Student: The target is a response regulator from Pedobacter, possibly just one domain of it: MKKSTSNKWSCAVVDDDATMVTVLENYISQISKLKLVGSYTDPKEALNKLGQGQEVDFLFLDIKMEISGLDMARMLRNKINHIIFITAYKQFALEAFQVHCDHYLVKPVDFSKFLSAINDVVKRKRRQEILTAGFESKETY

The starting binder is a nanobody, numbered sequentially along its chain: DVQLQASGGGSVQAGGSLRLSCVASQNISDSNIMGWYRQVPGSQRERVALIQDDSTIYAGSVEGRFTISRDNAKNSIYLQMNNLKPEDSAVYYCRALRGDIYWGQGTQVTVSS

Backbone model:
């Protein structure tokens, strides 16, 4: 499949609350750099589809579901570049860092907080890319 | 504010086809998510299909039979519904996400066996 010349990041949403899924979809629709490739209220369907598909750049993931978002993050680690938890529960933040999430947002999440979290991840990724490129650059005068 | 007008519903026998249209009153960018939902009386609206740019997402019950498409020059999305079944009978609504959530009025689809 030919890759698009567009510089968009693929993303998916998983939350068993359909209202929250719609809110996150609306935020995503306001960010031109994002492309929604999956949107799920059923964590079993999400696990199946995301586990079989191509890598996804961002996953916005609730924690308290029939299959815990923490468990889903562990199972999908190699399929998802950046995991951002969006959850009503503050108490799982330490566990979220242990599964190498990129951000943890406590509901309610407005657009400003959502966008800021994505920007933080993008900024950190770009800094890592610059440092890696610096290591591999040939020295010139 | 965005106004959405859905059309193209009607009655058809099982196995038949219909094409729904939804026109937005204002420009909708490629990044805005649009889609089709359906509802039978007494049930919640269920998602049928979403489109953003060239990315599409379908409900499992319609995958392979329905195709969502977009014409940005006409500010429109479409739903081509093939091989219709009686369980596809519902009121179909279009939705646009553009900073707020906008719904069109419904268009009735009735599939007789």

Where do they meet?

Tutor: The binder covers a target helix bearing Thr22, Glu25, Asn26 and Ser29, and the neighbouring stretch from Lys35 to Ser39, which is mostly strand. CDR1 and CDR3 face mainly the helix, and CDR2 the strand. Structures and binding outcomes alike are computer predictions, not measurements. Each mutant is compared with the reference, the best design so far.

Student: What does p.Ser55Tyr do in CDR2?

Tutor: It is predicted to impair binding severely. Ser55 lies against the target's Lys35 and hydrogen-bonds to the Leu36 backbone, whereas the mutant has no reliable placement on the target. A bulky ring may not fit so close to the strand.

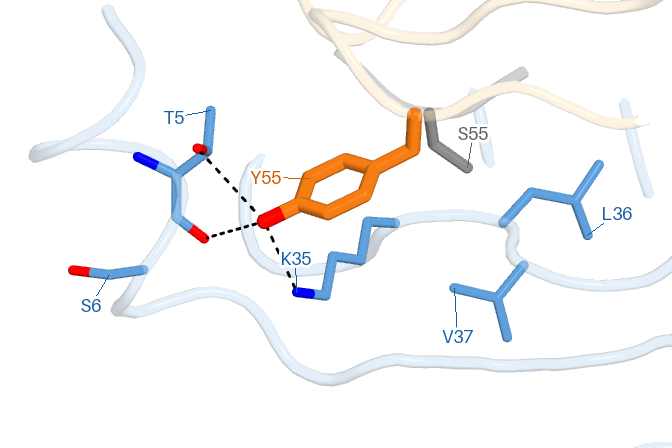
The p.Ser55Tyr edit, old side chain gray and new orange, with target residues including Lys35, Leu36 and Val37 in blue. The close-ups each come from a single predicted structure, whose polar contacts are dashed; only those that persist from model to model count as bonds in the text.

Student: And p.Ile33Thr, in CDR1?

Tutor: Predicted binding is greatly impaired. Ile33 spans helix and strand, touching the target's Glu25, Ser29 and Leu36. With threonine the docking becomes uncertain, perhaps because a smaller, more polar side chain fills that space poorly.

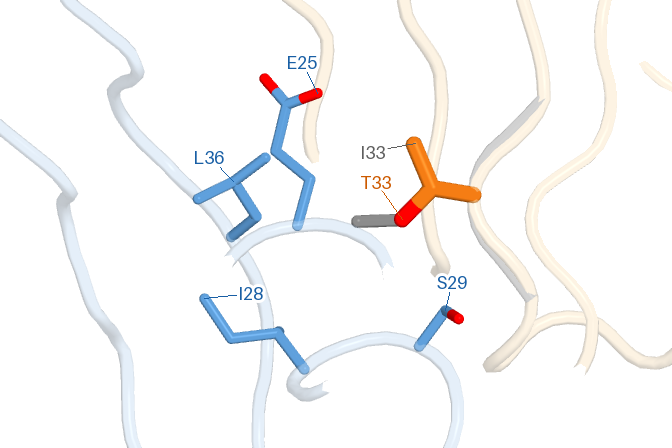
The p.Ile33Thr mutant laid onto the reference pose, beside target Glu25, Ile28, Ser29 and Leu36.

Student: What about p.Ser31Tyr, p.Ile33Tyr and p.Ser55Tyr together?

Tutor: They are predicted to impair binding sharply. Ser31 hydrogen-bonds to the target's Ser29 backbone in the reference, but no dependable complex emerges for the mutant. Since p.Ser55Tyr is damaging alone, this says little about the other tyrosines.

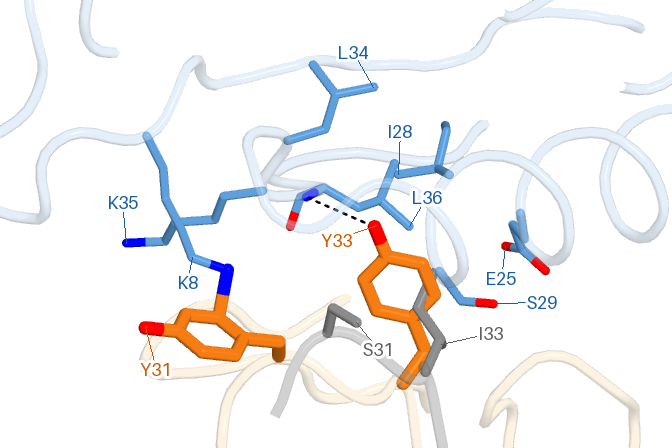
The p.Ser31Tyr and p.Ile33Tyr edits, with target Glu25, Ser29, Lys35 and Leu36.

Student: In CDR3, how do p.Arg95Tyr, p.Leu97Ala and p.Gly99Thr fare?

Tutor: This mutant is predicted to improve binding and becomes the reference. Arg95 has a hydrogen bond to the target's Thr22 and a salt bridge with Glu25; Tyr95 rests against both and hydrogen-bonds to Glu25. Ala97 gives up leucine's Glu25 contact, keeps Asn26 and adds a backbone hydrogen bond to Ser29. Thr99 only grazes Asn26 and Gln30, where glycine's backbone bonds to Asn26.

In the binder's framework, Tyr37 gains contact with Thr22 and Glu25, while Arg47 loses its Glu25 salt bridge and some Ser39 contact. The helix may suit aromatic packing, but this mutant alone cannot assign the credit.

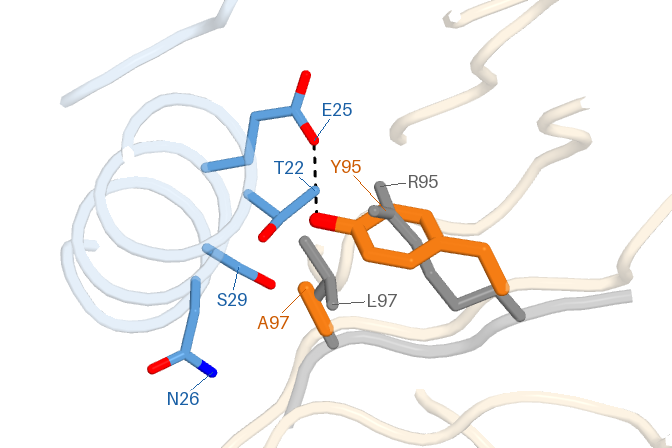
The p.Arg95Tyr and p.Leu97Ala edits, with target Thr22, Glu25, Asn26 and Ser29.

Student: What happens with p.Asn32Asp in CDR1?

Tutor: The edit is predicted to impair binding. Asn32 hydrogen-bonds to the side chain and backbone of the target's Ser29, while Asp32 holds no lasting contact. The binder's Ile33 also loses a backbone bond to Ser29, though Arg98 gains one. Losing the amide's hydrogen-bond donor is a plausible cause.

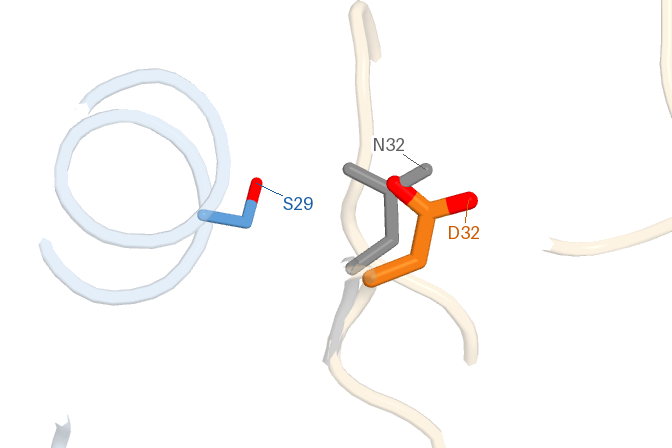
The p.Asn32Asp edit beside target Ser29.

Student: Suppose position 95 reverts, with p.Tyr95Arg?

Tutor: Binding is predicted to be heavily impaired. Tyr95 contacts the target's Thr22 and Glu25, and with arginine the binder finds no convincing position. Arginine is accommodated in the starting design, so tyrosine matters at least alongside Ala97 and Thr99. An opposite charge is not automatically the best partner for Glu25.

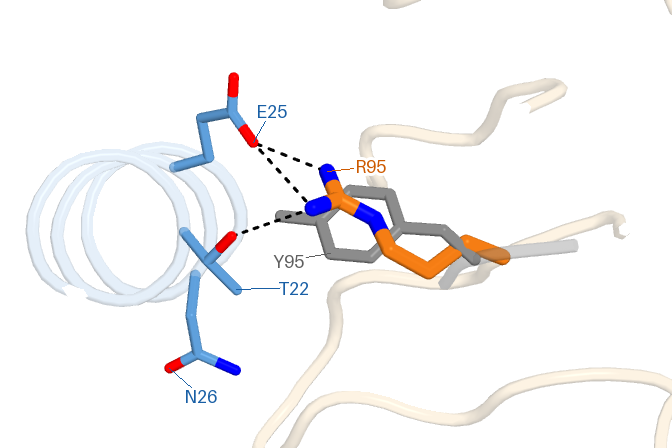
The p.Tyr95Arg edit, with target Thr22, Glu25 and Asn26.

Student: And p.Asp53Tyr in CDR2?

Tutor: It is predicted to improve binding, so it joins the reference. Asp53's salt bridge with the target's Lys8 gives way to a ring lying against Lys8 and Lys35. Lysine's long hydrocarbon stem offers a packing surface, which may explain the gain. The binder's Asp54 also picks up a salt bridge with Lys35 and a hydrogen bond to Thr5, and Ile33 reaches Ile28, although Asn32 and Ile33 lose hydrogen bonds to Ser29.

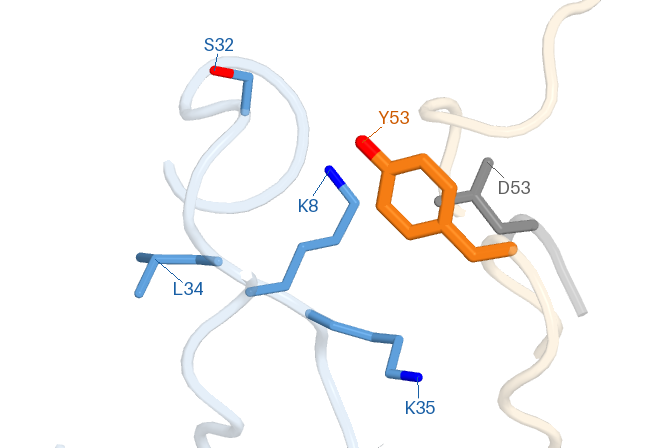
The p.Asp53Tyr edit, with target Lys8, Ser32, Leu34 and Lys35.

Student: What does restoring glycine with p.Thr99Gly do?

Tutor: Predicted binding improves, and this mutant is the new reference. Threonine's glancing contact with the target's Asn26 and Gln30 is replaced by a backbone hydrogen bond to Asn26. Glycine's flexibility probably helps the loop settle there. The gain comes despite the binder's Arg98 losing backbone bonds to Ser29 and Gln30, and Asp54 its bond to Thr5.

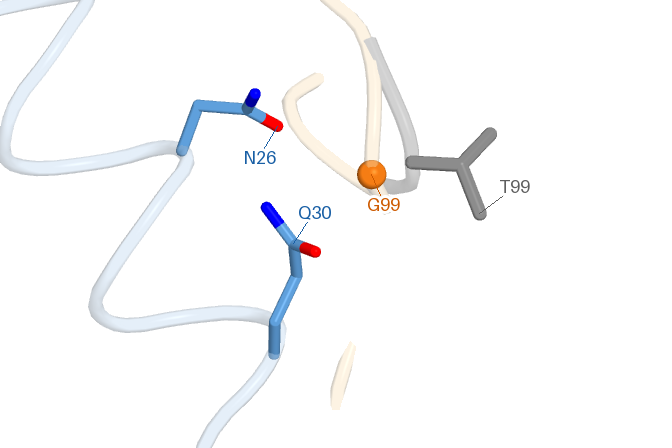
The p.Thr99Gly edit, with target Asn26 and Gln30.

Student: How about p.Ile101Asn, further along CDR3?

Tutor: That is predicted to impair binding greatly. Ile101 covers the target's Thr22, Val23 and Asn26, whereas asparagine only hydrogen-bonds to the Thr22 backbone. The binder's Gln44 also loses Ala18, and Ile33 loses Ser29. The new bond seems a poor exchange for nonpolar coverage.

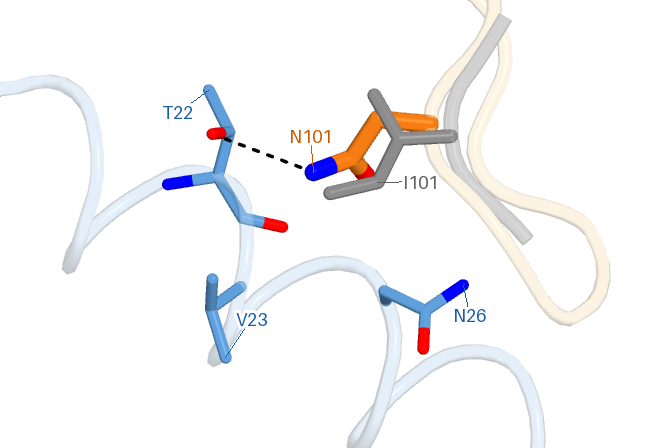
The p.Ile101Asn edit, with target Thr22, Val23 and Asn26.

Student: And p.Ile57Tyr in CDR2?

Tutor: The prediction is strongly impaired binding. Ile57 sits on the target's Leu36, Val37 and Gly38. Tyrosine instead lies along Gly38, Ser39 and Tyr40, hydrogen-bonding to the Ser39 backbone, and the binder's Arg47 gains packing against Ser39. The ring may be too large for the original spot, though the contacts alone don't explain so big a drop.

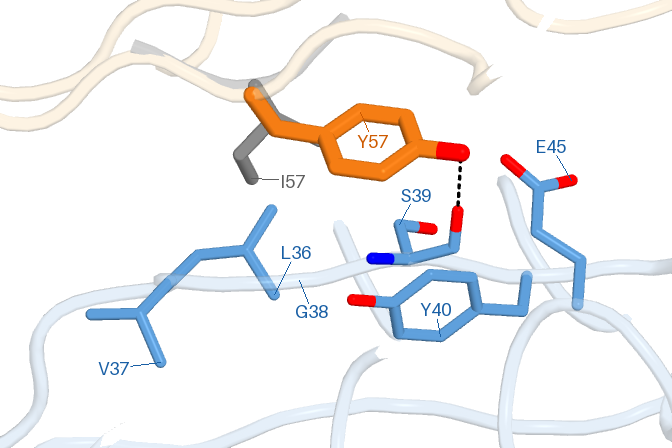
The p.Ile57Tyr edit, with target Leu36 through Tyr40.

Student: What comes of combining p.Ile33Met, p.Tyr95Phe and p.Ala97Pro?

Tutor: Together they are predicted to impair binding severely, leaving no trustworthy arrangement. Methionine changes the shape that meets the target's Ile28 and Leu36, phenylalanine lacks the hydroxyl for Glu25, and proline constrains a backbone that bonds to Ser29. Any of these could be responsible.

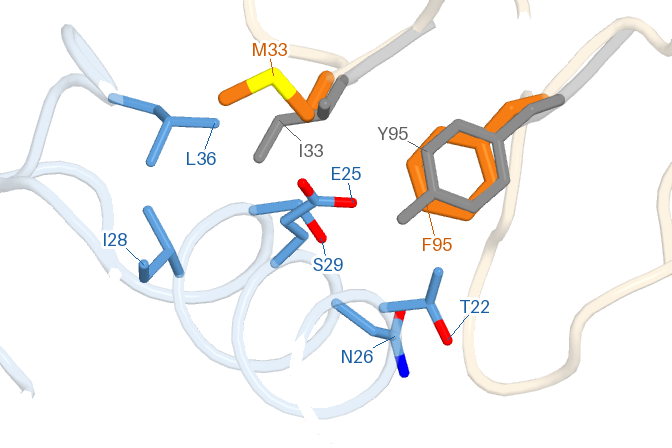
The p.Ile33Met and p.Tyr95Phe edits laid onto the reference pose, with target Thr22, Glu25, Ile28 and Leu36.

Student: And p.Tyr58Pro with p.Asp100Ser and p.Ile101Phe?

Tutor: Predicted binding is far poorer. In the reference, Tyr58 brushes the target's Glu45, Asp100's backbone bonds to Asn26, and Ile101 lies on the helix. The mutant's position is unresolved. Proline might distort CDR2, or phenylalanine crowd the helix, but the effects cannot be separated.

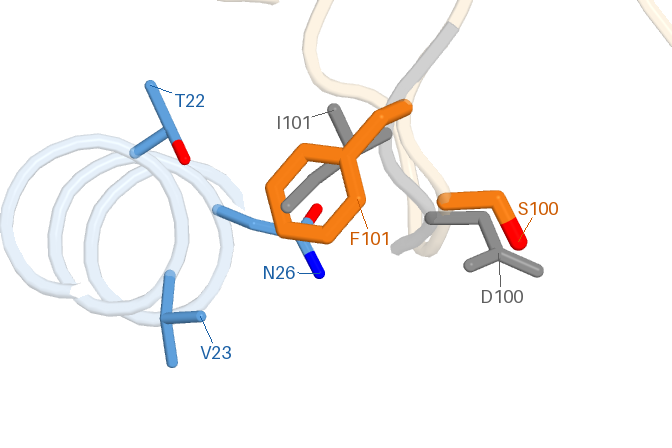
The p.Asp100Ser and p.Ile101Phe edits, with target Thr22, Val23 and Asn26.

Student: What about p.Ser55Ile, p.Ile57Pro and p.Ile101Leu?

Tutor: A large impairment of binding is predicted. Ile55 and Pro57 touch only the target's Val37, so serine's bond to the Leu36 backbone is gone. Leu101 keeps Thr22 and Asn26 but misses Val23. The binder's Asp54 loses its Lys35 salt bridge, and Ile33 loses Ile28. Contact thins on both strand and helix, with no single edit clearly to blame.

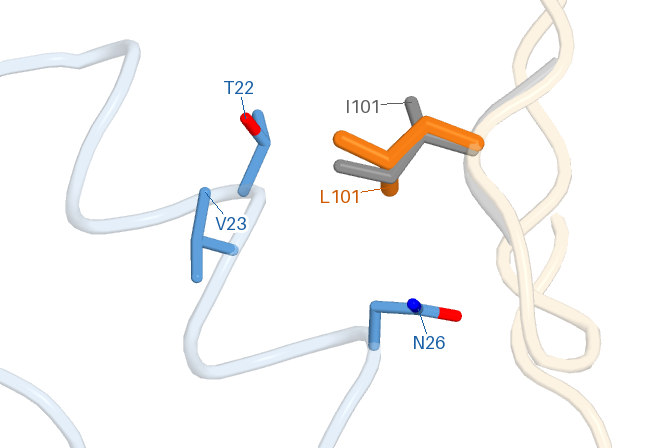
The p.Ile101Leu edit, with target Thr22, Val23 and Asn26.

Student: How does p.Ile57Thr fare?

Tutor: Predicted binding is essentially unchanged, and the reference keeps isoleucine. Threonine only skims the target's Val37, Gly38 and Ser39, while the binder's Arg47 gains packing against Ser39. Given the tyrosine result, compactness may matter more here than close hydrophobic contact.

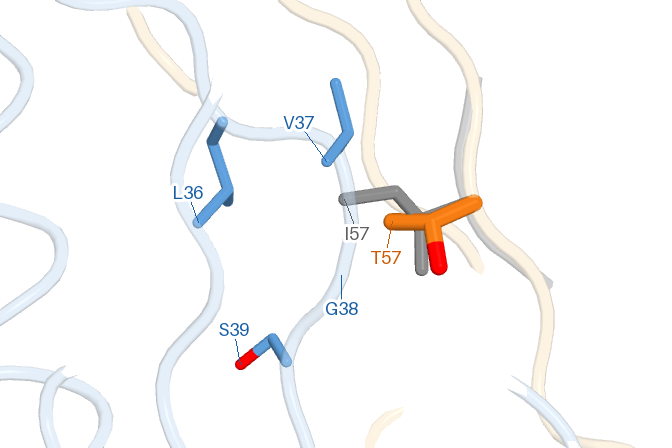
The p.Ile57Thr edit, with target Leu36, Val37, Gly38 and Ser39.

Student: And p.Tyr53Lys?

Tutor: It is predicted to impair binding markedly. The ring against the target's Lys8 and Lys35 is replaced by a positive charge near Lys8. The binder's Gln52 loses its bond to Leu36, Asp54 its Lys35 salt bridge, and Ile33 its Ile28 contact. Repulsion is a likely cause, since both aspartate and tyrosine do better here.

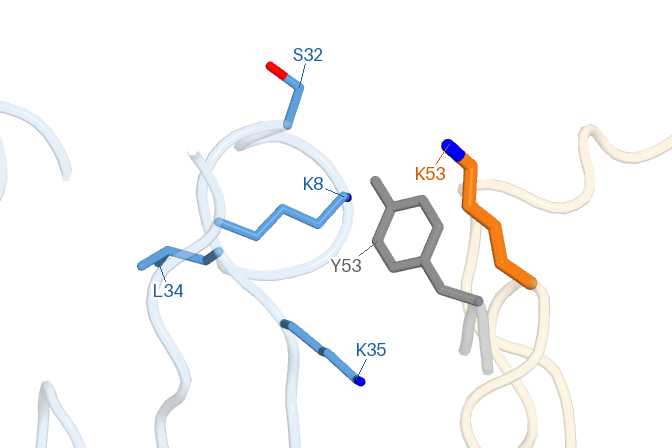
The p.Tyr53Lys edit, with target Lys8, Ser32, Leu34 and Lys35.

Student: Which design comes out best?

Tutor: The one carrying p.Asp53Tyr, p.Arg95Tyr and p.Leu97Ala, with Gly99 restored. It is predicted to bind far better than the start, through a confidently modelled interface: DVQLQASGGGSVQAGGSLRLSCVASQNISDSNIMGWYRQVPGSQRERVALIQYDSTIYAGSVEGRFTISRDNAKNSIYLQMNNLKPEDSAVYYCYAARGDIYWGQGTQVTVSS

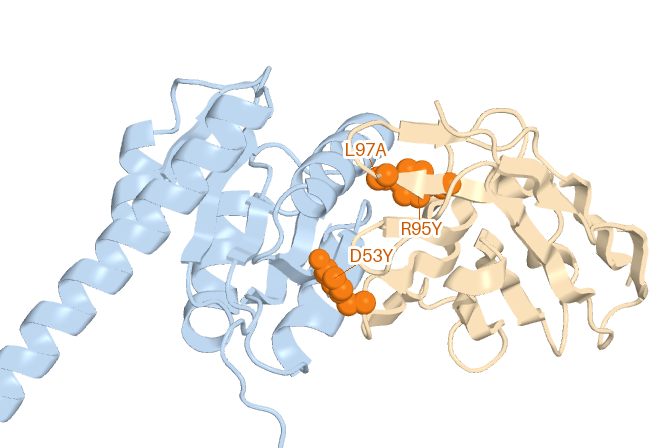
The final complex, target pale blue and binder pale orange, with side chains that differ from the start as orange spheres.

Student: So what does this target want from a binder?

Tutor: On the helix, the predictions favor binder Tyr95, alongside framework Tyr37, against the target's Thr22 and Glu25, and nonpolar Ile101 over Thr22 and Val23. They favor Gly99 in a loop whose backbone bonds to Asn26; Ala97 accompanies these but is never tested alone. Ile33 bridges helix and strand, and asparagine beats aspartate at 32.

Along the strand, they favor Tyr53 against the target's Lys8 and Lys35, with Asp54 pairing with Lys35, a small Ser55 bonding to the Leu36 backbone, and compact isoleucine or threonine at 57. They argue against bulky rings at 55 and 57, smaller polar replacements at 33 and 101, positive charge at 53, and a return to arginine at 95.